Student: The target is an EthD domain-containing protein from Actinomycetes. Where is the binding site?

Tutor: On a mostly helical surface with neighboring strands. Structures and outcomes here are all predictions from modelled interfaces, not measurements.

Student: The target sequence is: MTVKVVGLYGQPADPAGWERRYAEDHLPLAAAIPGLRAQRAAKVHGTADGSESPFYLVGELVFDDVDAVQAGMSSPEGQAAATNFAELAPPGSLLLVVEETFDRTF

The starting minibinder, our first baseline, is: SSEEAERIFREIEEKLEELRRESPELYEKAKKLYEELKARMPPDEGARGIAIVFNMMLAIERYARRQ

The two are predicted to dock like this:
């Protein structure tokens, strides 16, 4: 069953500078994690009630199963990506481990 | 900082102590992981990364054991 690591990044003080560090530093570090099946990032453009979002960007790392995420995140590459996340993440950021319980493509 | 790193490691070790009382089997797995993460820690500033990976893996192990 697919397992994802989901990063909810808080609002950065300097969005352009933050995006450069994310793209140049974080994305390559995370891409090196063994067992990674997909890497996604999506910028947040609003909320359904029109309120200001607490999050700027949503990142996803996709793994085949629990064993794959354990091996990948415990690797030196996984540690480096986690350390970079801790350095880069704006205040209010969250890191979630989620199990995909349903998937449908149209 | 050195003080932040020591605080982080103490927090993990406190979790391990609690886990030992709760589940000796899960404790052994979590302890092995922690030691391996520390052994591969990048110089200077790896403690927060270790905490992230450790807490994530502990949550996954607890979930897997309920299945």
């Amino acid at each position: 069953m697919t397992v994802k690591v989901v990063g909810l990044y808080g609002q950065p003080a300097d969005p352009a500078g933050w995006e450069r560090r994310y793209a140049e530093d974080h994305l390559p570090l995370a891409a090196a994690i063994p067992g990674l099946r997909a890497q996604r990032a999506a910028k947040v453009h609003g909320t359904a009630d029109g309120s200001e979002s607490p999050f700027y960007l949503v990142g996803e790392l996709v793994f085949d199963d629990v064993d794959a995420v354990q091996a990948g995140m415990s690797s030196p590459e996984g540690q480096a990506a986690a350390t970079n996340f801790a350095e880069l993440a704006p205040p209010g950021s969250l890191l979630l481990v989620v199990e995909e319980t349903f998937d449908r493509t149209f | 900082s050195s003080e932040e790193a020591e605080r982080i490691f103490r927090e993990i070790e406190e979790k391990l102590e609690e886990l030992r009382r709760e589940s000796p089997e899960l404790y052994e797995k979590a302890k092995k992981l922690y030691e391996e993460l520390k052994a591969r820690m990048p110089p200077d500033e790896g403690a927060r990364g270790i905490a992230i990976v450790f807490n994530m893996m502990l949550a996954i192990e607890r979930y897997a054991r309920r299945q």

Does leucine in place of the binder's Glu45 weaken binding?

Tutor: No, predicted binding is unchanged. This loop mutation removes a negative charge near the target's Glu87, but leucine finds no lasting partner, and the binder shifts.

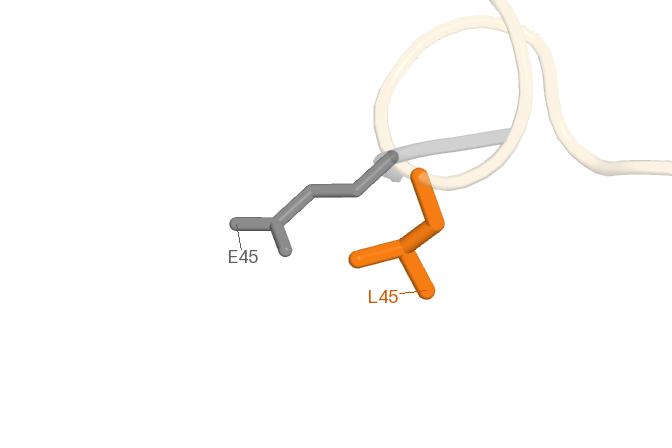
Leucine in place of Glu45, with no target residue near enough to draw; close-ups show old side chains gray, new ones orange and target residues blue. Here and below, any dashes link polar atoms that lie close in one sampled model; the text goes by what most predictions agree on, which may be fewer bonds.

Student: Is isoleucine in place of Met57, in the binder's third helix, likely to strengthen binding?

Tutor: No, it is probably neutral. Methionine touches the target's Gln70 and Met73. Isoleucine keeps only Met73, which may be enough.

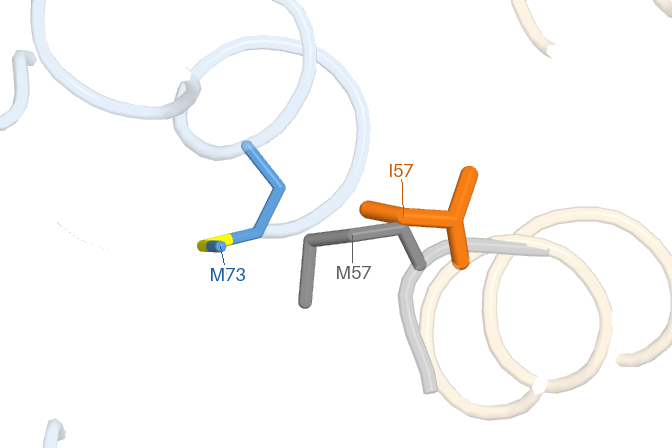
Isoleucine in place of Met57, beside target Met73.

Student: Does the variant with phenylalanine in place of Glu45 outperform the baseline?

Tutor: No, it is predicted to underperform. The charge near the target's Glu87 goes, but no reliable binding arrangement emerges, so contacts cannot tell us why.

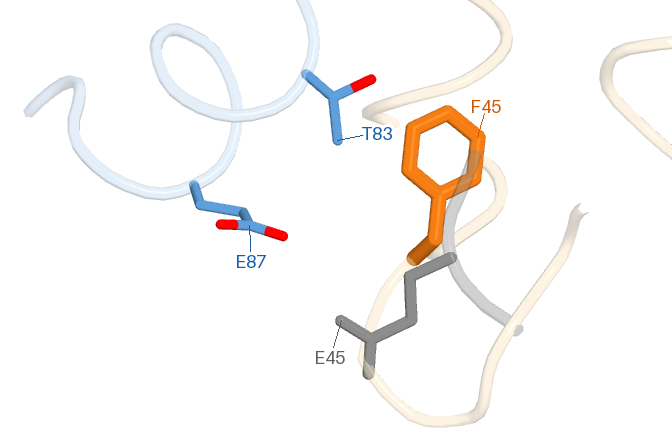
Phenylalanine in place of Glu45, with target Thr83 and Glu87.

Student: Does valine in place of Gly49, in the third helix, weaken binding?

Tutor: No, computed binding holds steady. Glycine grazes the target's Ala82 and Thr83, while valine rests against Thr83 and Ala86. The binder shifts and its Met56 leaves the target's Val97, perhaps offsetting the gain.

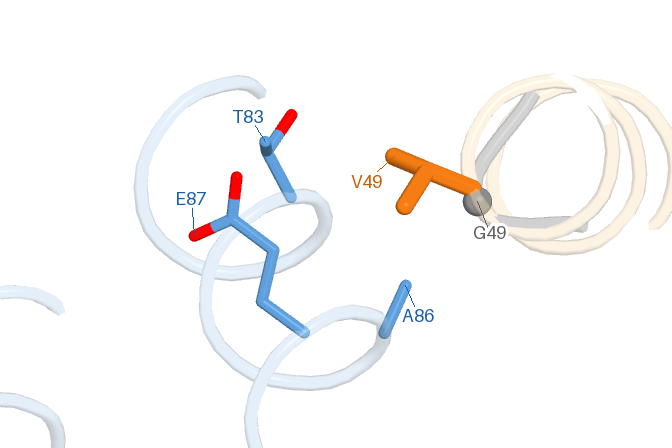
Valine in place of Gly49, with target Thr83, Ala86 and Glu87.

Student: Is lysine in place of Met56, on that helix, likely to strengthen binding?

Tutor: No, it probably weakens it greatly. Methionine nestles among the target's Val5, Met73, Leu95 and Val97. Lysine yields no dependable pose, presumably because burying a charge in this hydrophobic patch is costly.

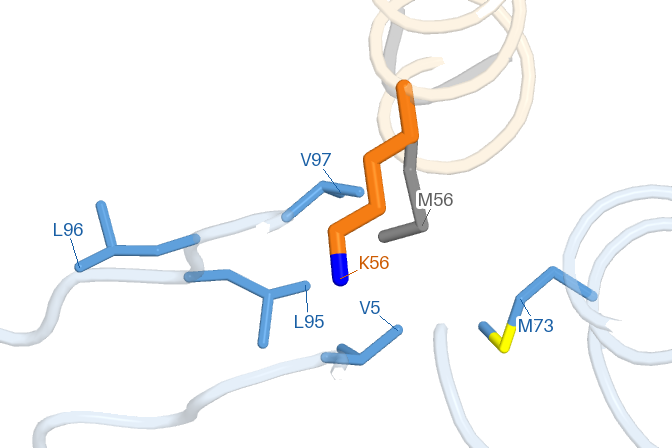
Lysine in place of Met56, overlaid on the earlier pose near target Val5, Met73, Leu95 and Val97.

Student: Do tyrosine in place of Leu37 and methionine in place of Arg48 together beat the baseline?

Tutor: No, the pair is predicted to underperform. Tyrosine, in the second helix, keeps leucine's contact with the target's Gln79 and adds Ser74. Methionine, in the third, touches the target's Ala86 as arginine does. These contacts don't explain the loss, and neither mutation can be singled out.

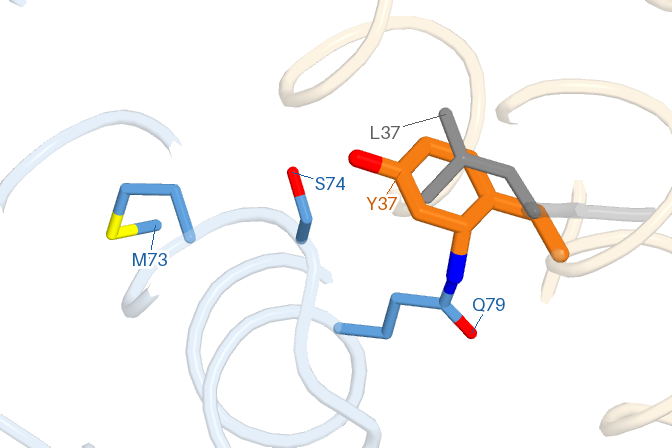
Tyrosine in place of Leu37, with target Met73, Ser74 and Gln79.

Student: Does leucine in place of Glu61, in the third helix, weaken binding?

Tutor: No, modelled binding is about the same. Glutamate's hydrogen bond to the target's Gln70 disappears without replacement, so it seems dispensable.

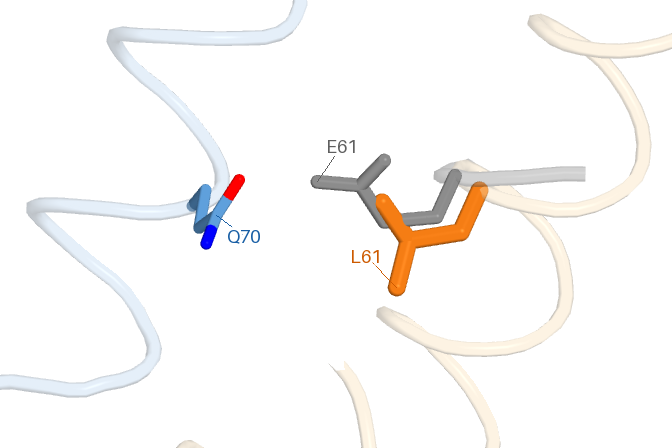
Leucine in place of Glu61, near target Gln70.

Student: Are aspartate in place of Glu45 and glutamine in place of Met57 likely to strengthen binding?

Tutor: No, they probably weaken it. Aspartate has no persistent contact, and glutamine only brushes the target's Met73 and Ser74. Losing methionine's nonpolar packing could be responsible, but the mutations come together.

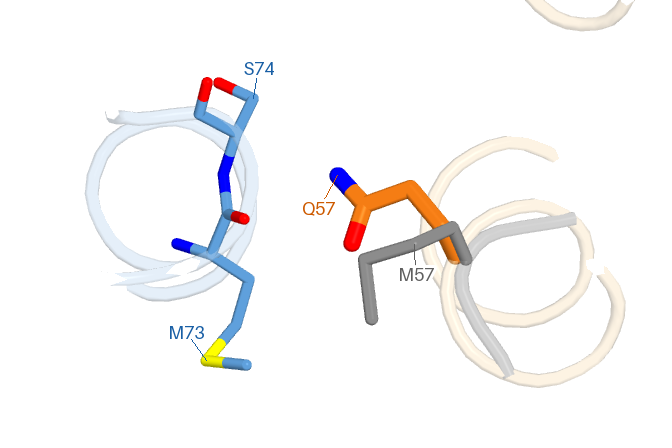
Glutamine in place of Met57, with target Met73 and Ser74.

Student: Does phenylalanine in place of Val53, in the third helix, outperform the baseline?

Tutor: No, they are predicted to perform alike. The ring turns glancing contacts with the target's Gln79 and Ala82 into real packing. However, the binder moves, perhaps cancelling the benefit: its Met56 loses the target's Val97, and its Tyr63 loses a hydrogen bond to the target's Glu99.

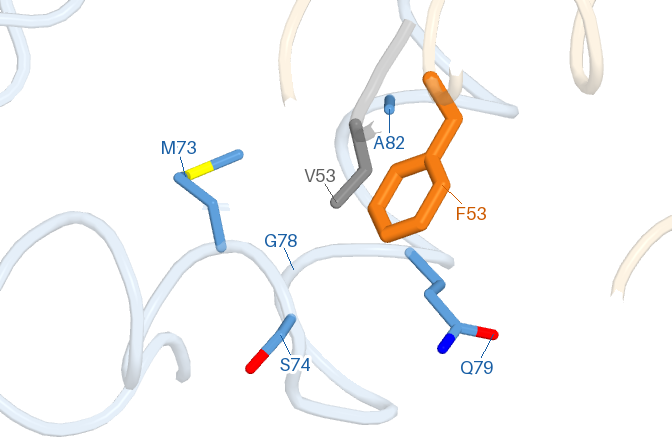
Phenylalanine in place of Val53, with target Met73, Ser74, Gln79 and Ala82.

Student: Does tryptophan in place of Gly49 weaken binding?

Tutor: Yes, the prediction is weaker, with no trustworthy pose. The gap beside the target's Ala82 and Thr83 accommodates valine but may be too tight for tryptophan.

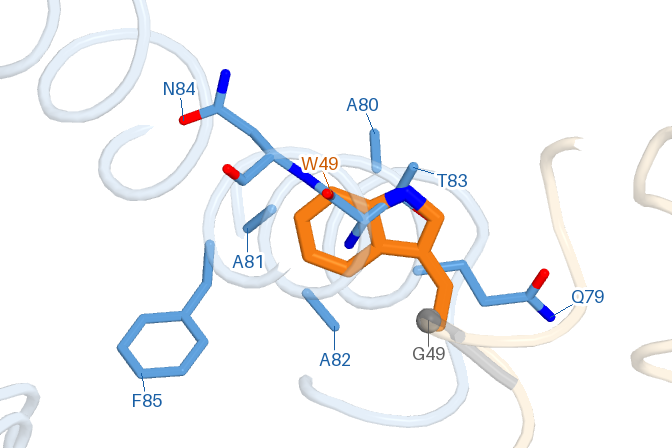
Tryptophan in place of Gly49, overlaid on the earlier pose near target Ala82 and Thr83.

Student: Is alanine in place of Leu33, in the second helix, likely to strengthen binding?

Tutor: Yes, likely, and this becomes the baseline. Leucine skims the target's Ser74, while alanine stays clear. The binder's Met57 now reaches Ser74, though its Tyr63 leaves the target's Glu99. Less bulk may let the helices settle better.

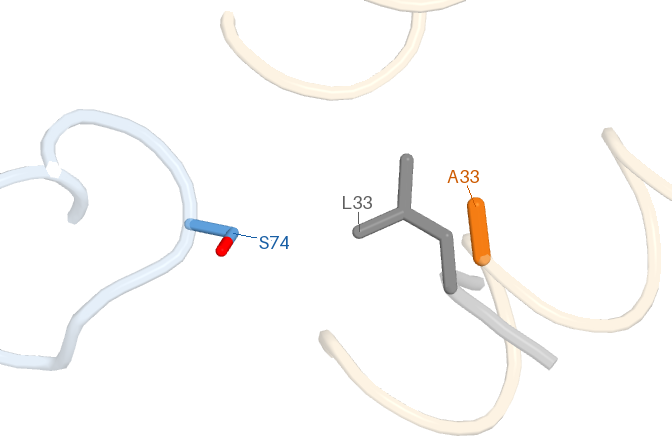
Alanine in place of Leu33, near target Ser74.

Student: Does arginine in place of Leu37 outperform that baseline?

Tutor: No, it is expected to underperform. Leucine now lies against the target's Ser74 and Gln79, and its backbone hydrogen-bonds to Gln79. Arginine offers only a hydrogen bond to Ser74, apparently a poor exchange.

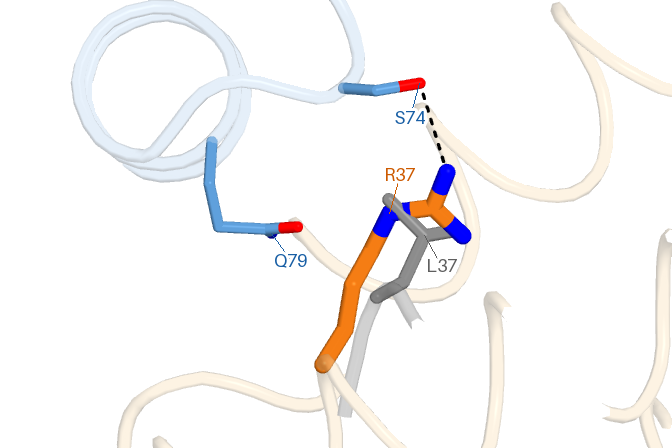
Arginine in place of Leu37, with target Ser74 and Gln79.

Student: Do tyrosine in place of Leu37 and lysine in place of Ala64 weaken binding?

Tutor: No, predicted binding is stronger, and both carry forward. Tyrosine keeps the Ser74 packing and the backbone bond to Gln79, and adds a hydrogen bond to Ser74. On the third helix, where alanine has no regular partner, lysine touches the target's Val66, forms a salt bridge with Asp67 and hydrogen-bonds to Gln70. Either mutation or both could explain the gain.

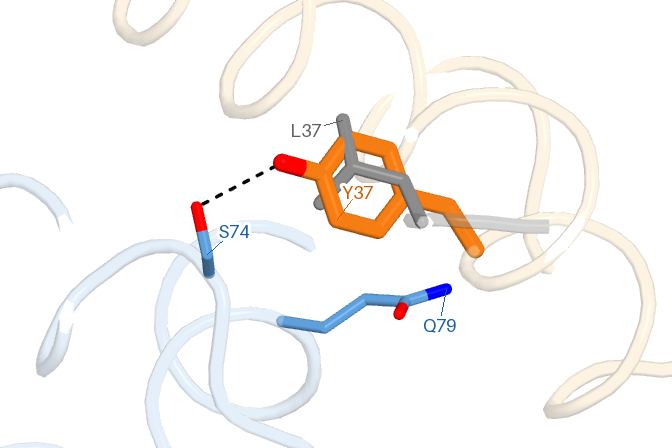
Tyrosine in place of Leu37, with target Ser74 and Gln79.

Student: Is isoleucine in place of Met56 likely to strengthen binding?

Tutor: Yes, likely, giving a new baseline. Isoleucine keeps the target's Met73 and Val97 but gives up Val5 and Leu95, while the binder's Val53 regains Met73. A compact, less flexible hydrophobic side chain may fit better despite its shorter reach.

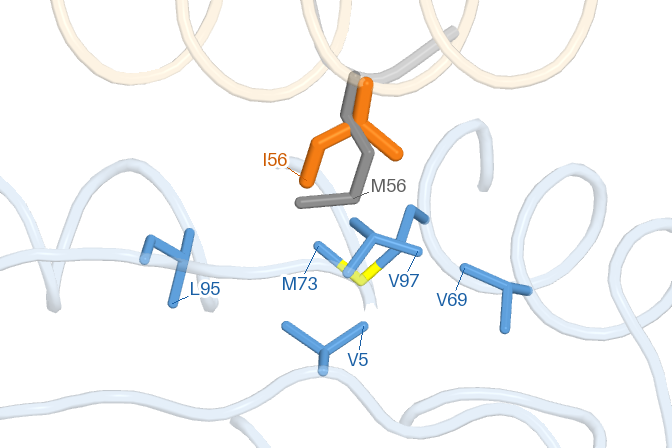
Isoleucine in place of Met56, among target Val5, Val69, Met73, Leu95 and Val97.

Student: Does restoring leucine in place of Ala33 outperform the baseline?

Tutor: No, it underperforms badly in the predictions. Unlike alanine, leucine presses against the target's Ser74, possibly crowding a spot that the binder's Tyr37 also uses. An added contact need not help.

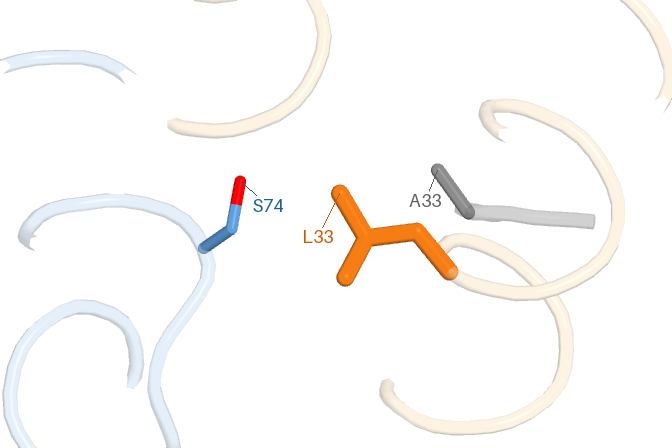
Leucine in place of Ala33, beside target Ser74.

Student: Does leucine in place of both Ala33 and Ile50 weaken binding?

Tutor: Yes, computed binding is far weaker. Leu33 again meets the target's Ser74, and the binder's Tyr37 and Arg40 lose their hydrogen bonds there. In the third helix, Leu50 gives up isoleucine's faint touch on the target's Gln79. Leu33 alone gives a large drop, so Leu50's part is unclear.

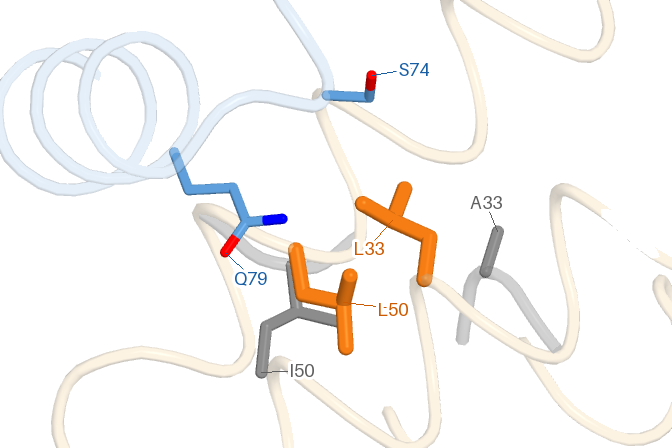
Leucine in place of Ala33 and Ile50, with target Ser74 and Gln79.

Student: Is proline in place of Glu45 likely to strengthen binding?

Tutor: No, it probably weakens it sharply. Glutamate has no stable contact in this baseline, and proline only grazes the target's Thr83 and Glu87. Yet the binder's Tyr37 loses its hydrogen bonds to the target's Ser74 and Gln79, and its Arg40 loses one to Gln79. Proline's rigid backbone may reshape the loop and displace the second helix.

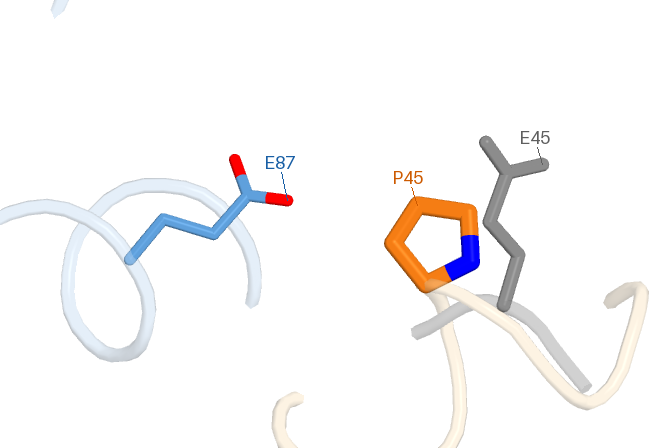
Proline in place of Glu45, near target Glu87.

Student: Which design is best overall?

Tutor: The one carrying Ala33, Tyr37, Ile56 and Lys64. It has a confidently modelled interface and is predicted to bind far better than the start.

Its sequence is: SSEEAERIFREIEEKLEELRRESPELYEKAKKAYEEYKARMPPDEGARGIAIVFNIMLAIERYKRRQ

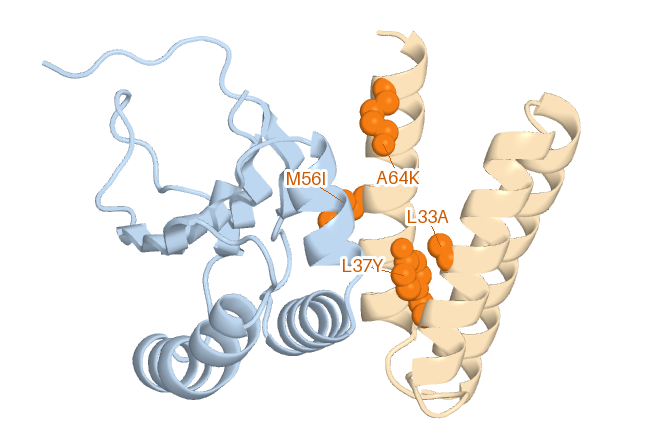
The final complex, target pale blue and binder pale orange, with side chains that differ from the start as orange spheres.

Student: What does this target want from a binder?

Tutor: The predictions favor a hydrophobic center along the third helix. Binder Ile56 and Val53 cover target Met73, with Ile56 also reaching Val97. Binder Ile52 meets target Ala82 and Phe85, and binder Ile60 meets target Val69 and Gln70.

Polar groups surround that center. Binder Tyr37 and Arg40 hydrogen-bond to target Ser74 and Gln79, binder Arg48 to the target's Ala86 backbone, and binder Tyr63 to target Glu99. Binder Lys64 complements target Asp67, though its benefit is seen only alongside Tyr37.

On the binder, the predictions favor keeping position 33 small and avoiding lysine at 56, arginine at 37, tryptophan at 49, and phenylalanine or proline at 45.